Side-chain changes in a minibinder against an SRPBCC family protein

Our target was a bacterial SRPBCC family protein: MKISQSIKLAAPADTVWTYVRDFYNFEEWQPHIVSTEKGEKDGERVVKMARGNTVLDRIATLDDDQRILAYEMVPDQILPPGVPRLEGFLATFKVNAAGESSQVDYSIAVEIPDAMKEMAEKGIGGDIAGALKGLADKFGTA

The binder started from this sequence: GKPSPENQKEIDALKKEAERILSPTRKKMLDHKLDSPGEVFLELFFVYFKLVAPLQKRVEYLENQ

Computed backbone of the complex, before any changes:
């Protein structure tokens, strides 16, 4: 399934992109993230989330021309107790120009059983909305 | 076809047990005051894989006999 939201920001795309592309600064603006630290390999990140979960993810795409940052879970990581392995996880930020303003698209693709899809939309969609609000708080809405 | 009365009784019991297991975490998800709804979803998803999915496999088996 794919869960997506967008927001219009009162700042130019290159200004917003310079901020969003910093994979090691998400805790400054995403309320569900407590800290990010560089992992052992280039592009890897250790993420501590607000309720105590820690996961290892990595850059899948960093495209400055298209203003796309995509990231995925490191597939062979050892997960903490009570943290499920999410198959097909791909998170994507895209920053689009709109004159002196911009639009940020944030989506998460992940394999979810049909029985869980409604709750995934509420849970993952809630985290997506919180991240976009963090950008709106920093840059202002358009 | 319809399951036998005996299989239907077991199906109903398994569905009730699955709901009992999911219900506390689902209630957390419906509380709009959560600071990280994505992490509460991860808890719900873990409960689903470990506890509910085996019950659902048994239901499917009973429905197809």
């Amino acid at each position: 399934m794919k869960i997506s939201q967008s927001i219009k920001l009162a700042a130019p795309a290159d200004t917003v992109w310079t901020y969003v592309r910093d994979f090691y600064n998400f805790e400054e603006w995403q309320p569900h993230i407590v800290s990010t630290e560089k992992g052992e390999k280039d592009g890897e990140r250790v993420v501590k989330m607000a309720r105590g979960n820690t996961v290892l993810d990595r850059i899948a795409t960093l495209d400055d021309d298209q203003r796309i940052l995509a990231y995925e879970m490191v597939p062979d990581q050892i997960l903490p107790p009570g943290v499920p392995r999410l198959e097909g996880f791909l998170a994507t930020f895209k920053v689009n120009a709109a004159g002196e303003s911009s639009q940020v698209d944030y989506s998460i693709a992940v394999e979810i059983p049909d029985a869980m899809k409604e709750m995934a939309e509420k849970g993952i969609g809630g985290d997506i909305a919180g991240a976009l609000k963090g950008l709106a708080d920093k840059f202002g809405t358009a | 076809g319809k399951p036998s009365p005996e299989n239907q009784k077991e199906i109903d019991a398994l569905k009730k047990e699955a709901e009992r297991i999911l219900s506390p975490t689902r209630k957390k998800m419906l509380d709009h005051k959560l600071d990280s709804p994505g992490e509460v979803f991860l808890e719900l998803f873990f409960v689903y894989f470990k506890l509910v999915a085996p019950l659902q496999k048994r239901v499917e088996y009973l429905e197809n006999q």

Every structure and every effect on binding here was computed rather than measured, so take them as plausible estimates.

The first trial, F41L, was computed to be unfavorable. On the binder's second helix, F41 had nestled among target residues I112, M116, M119, A120 and I124. The variant could not be placed reliably, but leucine was probably too small to fill that hydrophobic patch.

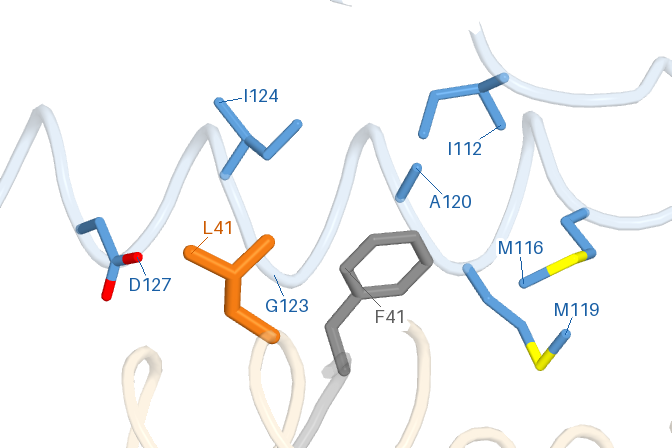
F41L near target I112, M116, M119 and I124, with the old side chain gray, the new orange and target residues blue. Only one of the repeated predictions is pictured each time, with dashes for its possible hydrogen bonds; only those that persist from model to model count as bonds in the text.

Next came G38L+L42Y, predicted to weaken binding. The backbone of binder G38 had hydrogen-bonded to target G123 and D127, while L42 lay against target P84 and L86. With both residues enlarged and no dependable model of the complex, we could blame neither individually.

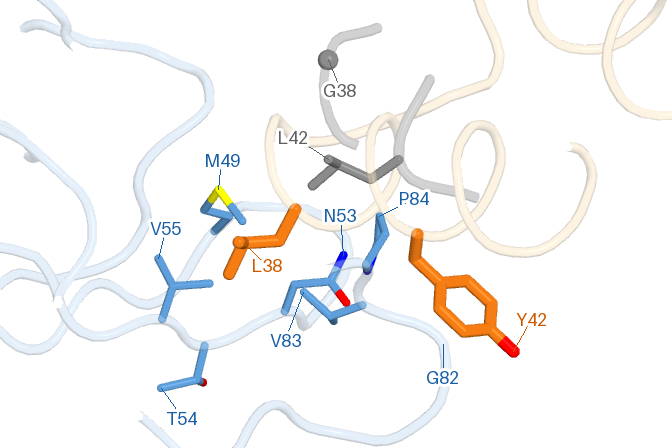
G38L+L42Y laid onto the parent's pose, near target M49, N53 and P84.

For L34D, the predicted effect was positive. In the binder's loop, leucine had only grazed target R51, whereas aspartate formed a salt bridge with it. The charge pairing apparently outweighed a lost hydrogen bond from binder E39 to target G52. This variant became the parent, the design on which further changes were made.

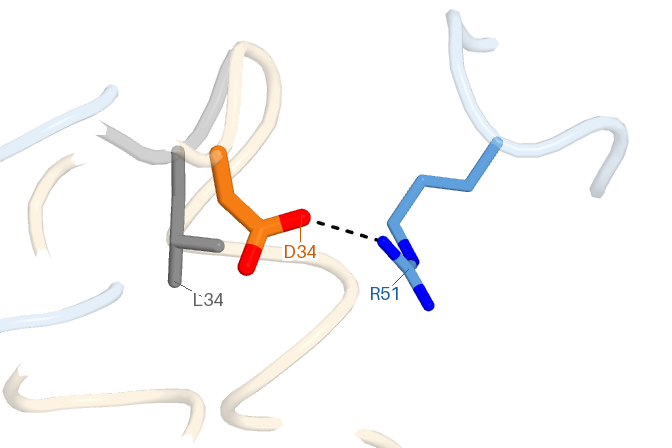
L34D beside target R51.

D34E+F41V was computed to be strongly unfavorable. It lengthened the acid paired with target R51 and replaced the ring in the hydrophobic patch with a small valine. No trustworthy pose emerged, and although the result echoed F41L, either change could have contributed.

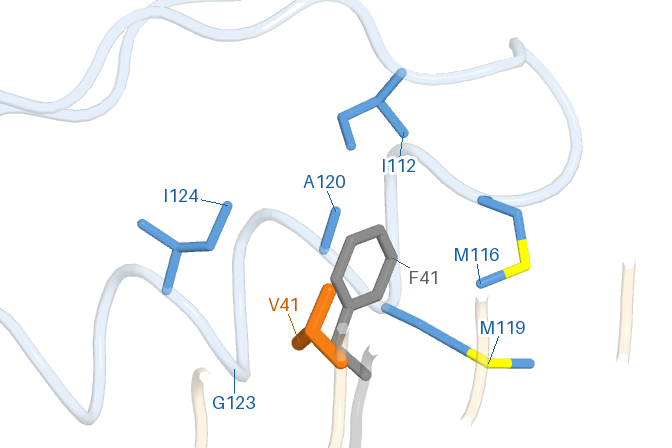
F41V among target I112, M116, M119 and I124.

With P37L, binding was predicted to weaken greatly. Proline, at the start of the binder's second helix, had rested against target G123 and G126. Glycines let a neighbor approach a helix closely, so leucine may have been too bulky, though its placement was too uncertain to tell.

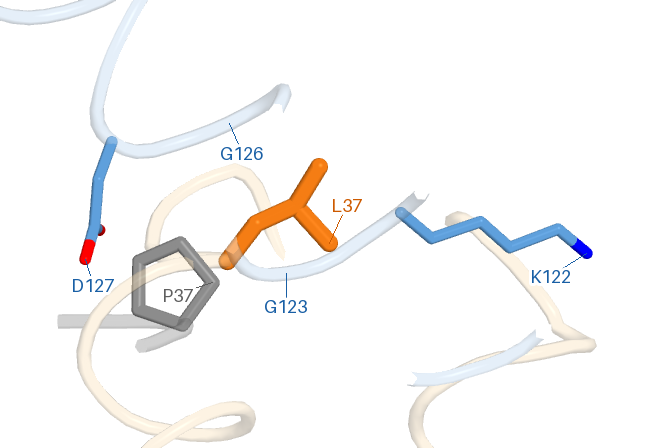
P37L near target G123, G126 and D127.

G38F left predicted binding about the same. Phenylalanine kept the backbone hydrogen bond to target G123, lost the one to D127, and leaned against M49, L86, I124 and D127. So there was room for a ring, but no net benefit, and the parent kept glycine.

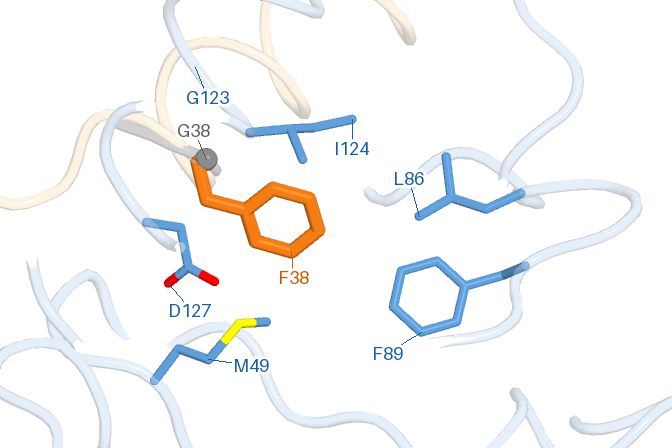
G38F among target M49, L86, I124 and D127.

F49E, farther along the second helix, was computed to be favorable. Phenylalanine had touched target P113, while glutamate merely brushed P84. However, binder Y48 now reached target P113, and binder F46 reached target V83, so removing one ring may have let its neighbors settle. E49 was carried forward.

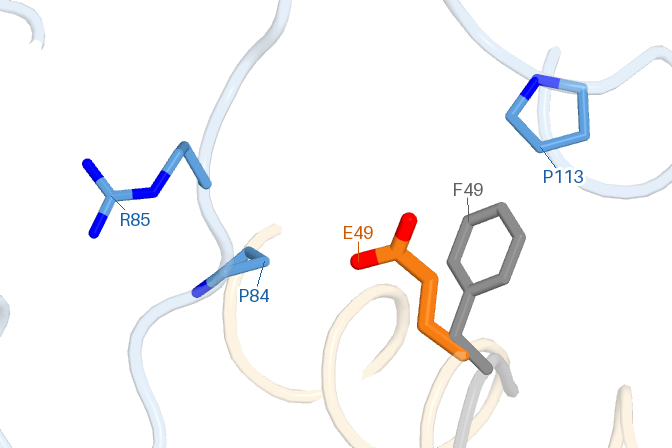
F49E near target P84, R85 and P113.

The predicted effect of E39Y was negative. Glutamate had hydrogen-bonded to the target backbone at A50, R51 and N53. Tyrosine retained contact with R51 and a hydrogen bond to the N53 side chain, but lost those backbone bonds. A carboxylate can accept hydrogen bonds from several backbone amides at once, which probably suited this turn.

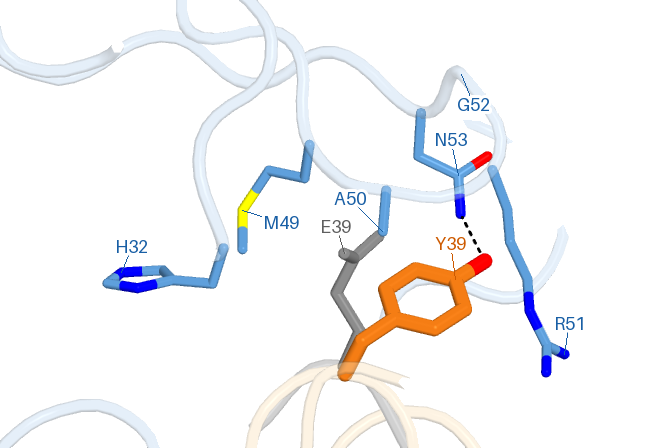
E39Y beside target M49, A50, R51 and N53.

F41Y+E49K was predicted to weaken binding. Tyrosine touched the same target residues as F41, while lysine made no lasting contact, and binder F45 and F46 lost some packing. Burying a hydroxyl or reversing the charge could each have been costly, and this trial did not separate them.

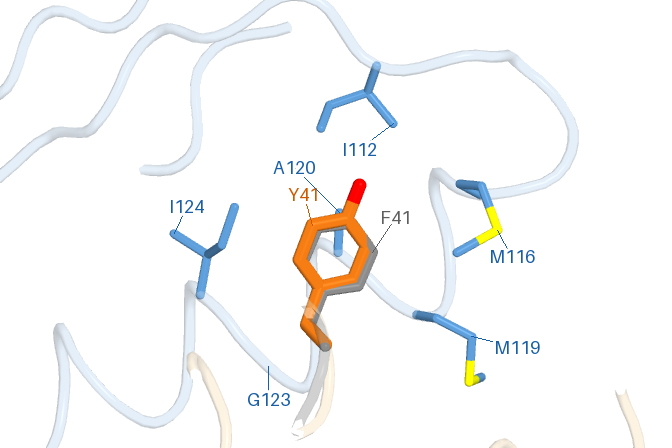
F41Y among target I112, M116, M119 and I124.

Y48N came out as unfavorable in the computation. Tyrosine had spanned target P113, A115 and M116, but asparagine reached only M116. A short polar side chain presumably could not cover this nonpolar surface as the ring had.

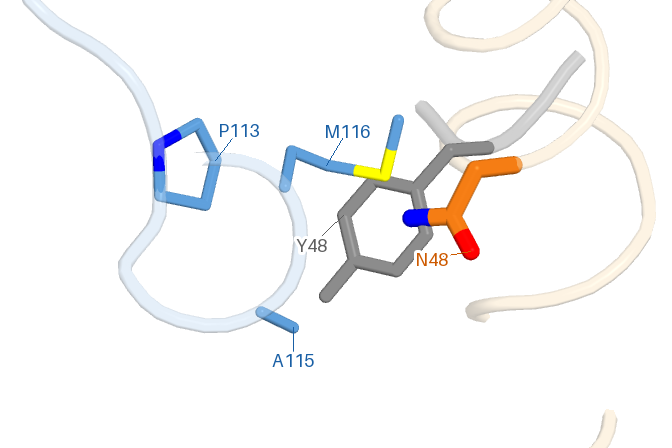
Y48N near target P113, A115 and M116.

F46A+Q56E was computed to be roughly neutral and was not kept. Alanine gave up target G82 and V83 while retaining P84, and E56 just reached target A115, where glutamine had made no stable contact. The F46 ring looked dispensable, unless the changes offset each other.

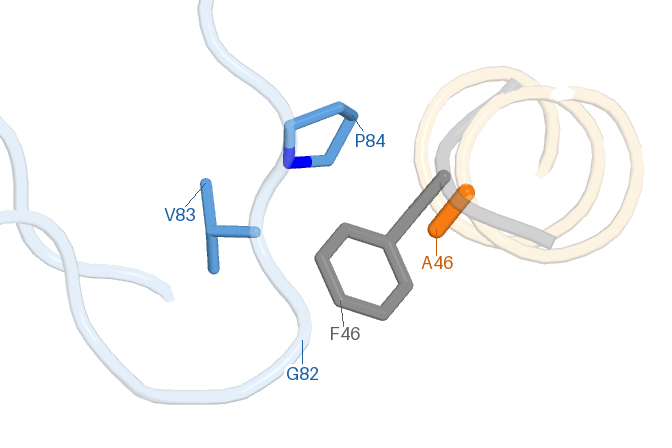
F46A beside target G82, V83 and P84.

On the binder's first helix, M29Y had a negative predicted effect. Methionine had lain against target M119 and K122. Tyrosine kept both and added hydrogen bonds to the backbone of M119 and G123, while binder L30 lost touch with target K122. The contacts did not readily explain the decline.

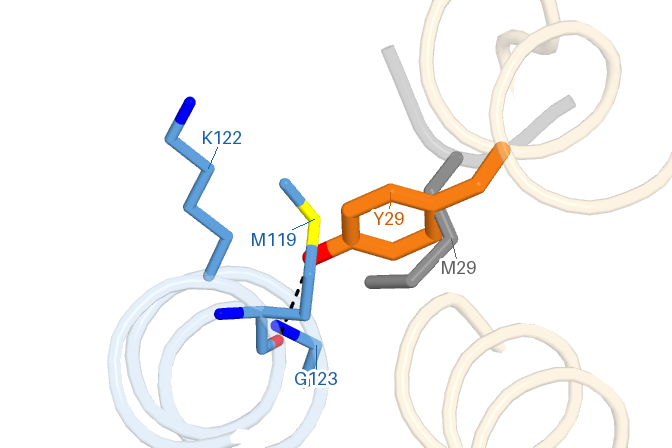
M29Y near target M119, K122 and G123.

Binding was predicted to weaken with F45I. Phenylalanine had bridged target P84, L86, I112, P113 and M116, and isoleucine let go of L86 and I112. Being hydrophobic was apparently not enough here without the reach of the ring.

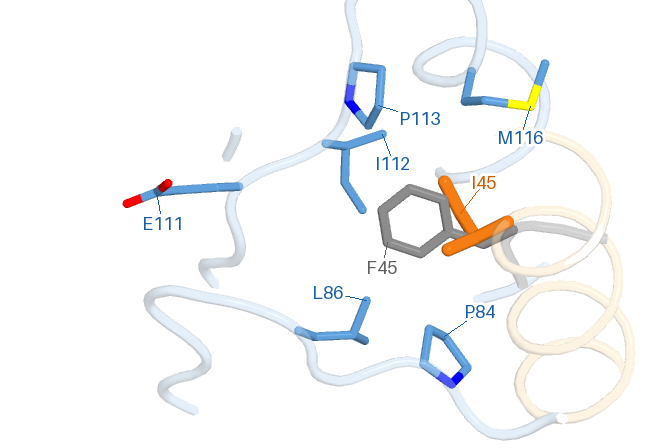
F45I among target P84, L86, I112 and M116.

P37S made little difference to predicted binding, so proline stayed. Serine lost contact with target G126 but hydrogen-bonded to the backbone of G123 and D127. Set beside P37L, this suggested that compactness mattered more than proline itself.

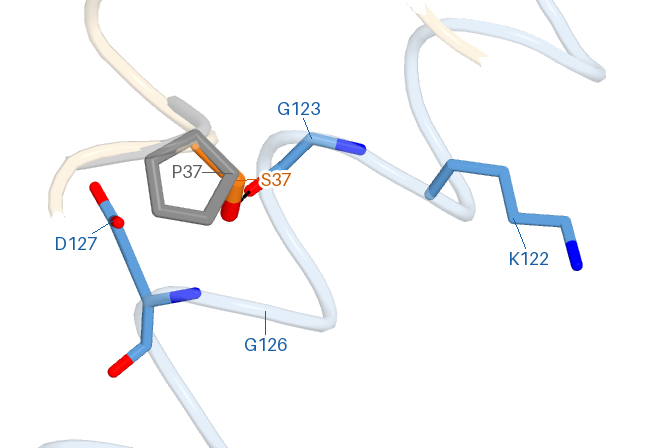
P37S near target G123, G126 and D127.

S36H+F45I was computed to be unfavorable. In the binder's loop, histidine touched target A50 where serine had touched H32, and isoleucine again missed target L86 and I112. F45I had already been costly alone, and histidine did not rescue it.

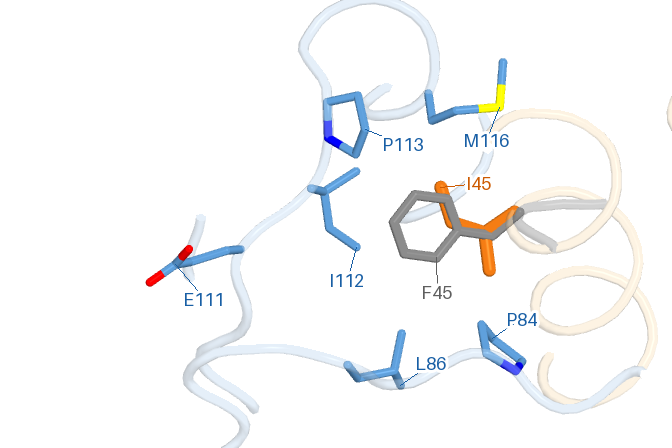
F45I with target P84, L86, I112 and P113.

For T25L+F46A, the predicted effect was large and positive. Threonine had made no persistent contact, but leucine met target M119, as did binder R26, while alanine kept only target P84. Binder K28 also no longer sat near the like charge of target R51, although binder L44 lost target M116 and M119. Better coverage of M119 by the first helix and less repulsion were plausible reasons, but neither change was tried alone. Both passed into the new parent.

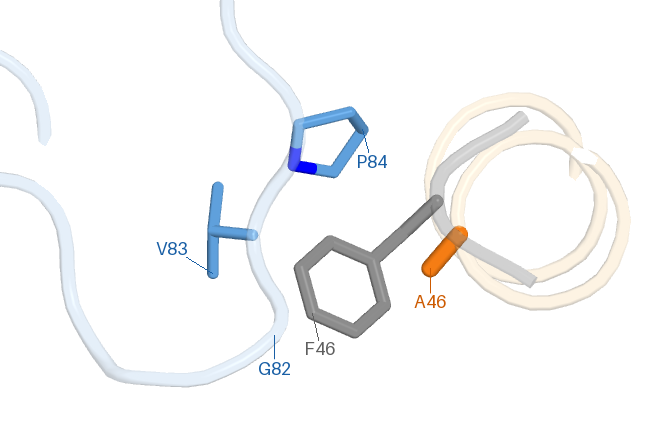
F46A near target G82, V83 and P84.

A46L was computed to change essentially nothing, and alanine remained. Leucine added target G82 to the P84 contact, while binder E39 lost its hydrogen bonds to target N53. Extra bulk against this target loop seemed to offer little.

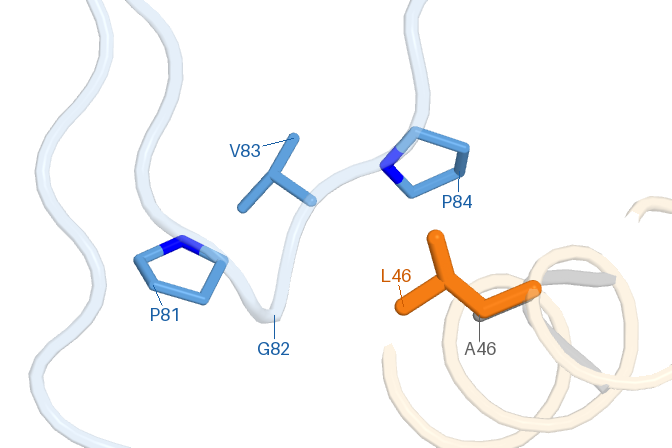
A46L beside target P81, G82, V83 and P84.

S36H+E43Y was predicted to weaken binding. Serine had touched target H32 and R51, whereas histidine met P31, H32 and A50. Binder E43 had formed a salt bridge with target R51, and tyrosine found no regular partner. With binder V40 also leaving R51, the pair probably loosened the hold on that arginine.

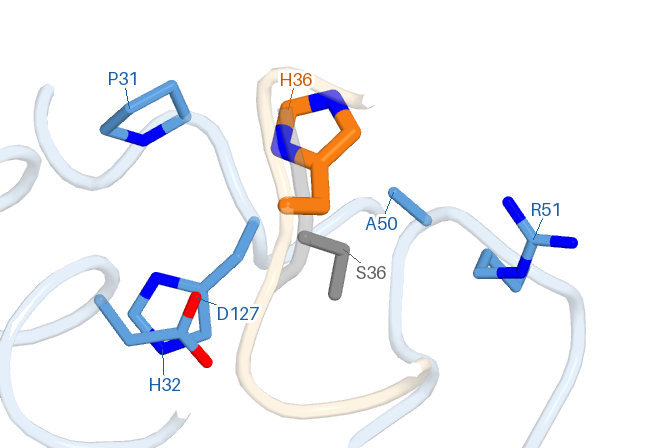
S36H near target P31, H32, A50 and R51.

The predicted effect of L25F+E39L was strongly negative. Phenylalanine did not maintain leucine's contact with target M119. Binder L39 touched target M49 and A50, but its side chain could make none of glutamate's hydrogen bonds to the turn from A50 to N53. Both losses may have mattered, as may the return of binder K28 toward target R51.

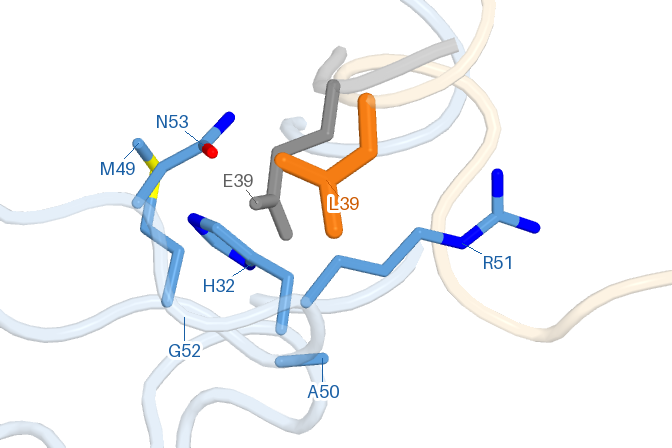
E39L beside target M49, A50, R51 and N53.

The best design overall carried T25L+L34D+F46A+F49E and was predicted to bind far better than the start, with a confidently modelled interface: GKPSPENQKEIDALKKEAERILSPLRKKMLDHKDDSPGEVFLELFAVYEKLVAPLQKRVEYLENQ

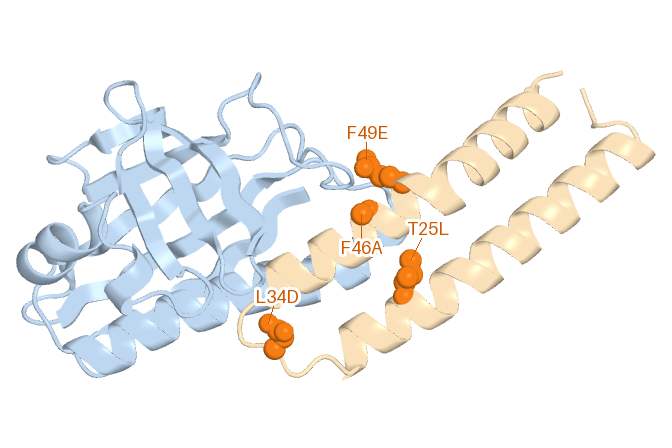
The final complex, with the target pale blue, the binder pale orange and side chains that differ from the start as orange spheres.

So what did this target want? The predictions favored aromatic side chains along the binder's second helix: F41 in the patch around target M116, M119 and I124, F45 between target L86 and P113, and Y48 over target P113 and M116. On the first helix, they favored L25 and M29 against target M119, with L25 supported only in combination with A46. They also favored acids, with binder D34 and E43 pairing with target R51, and E39 hydrogen-bonding to the surrounding backbone. Binder position 37 did best with a compact residue, and position 49 did better with glutamate than phenylalanine, while 38 accepted glycine or phenylalanine and 46 tolerated different sizes.

The predictions argued against shrinking the rings at binder positions 41, 45 and 48, replacing the acid at 39, or putting leucine at 37 or tyrosine at 29. Extra contacts alone were no guarantee of stronger predicted binding.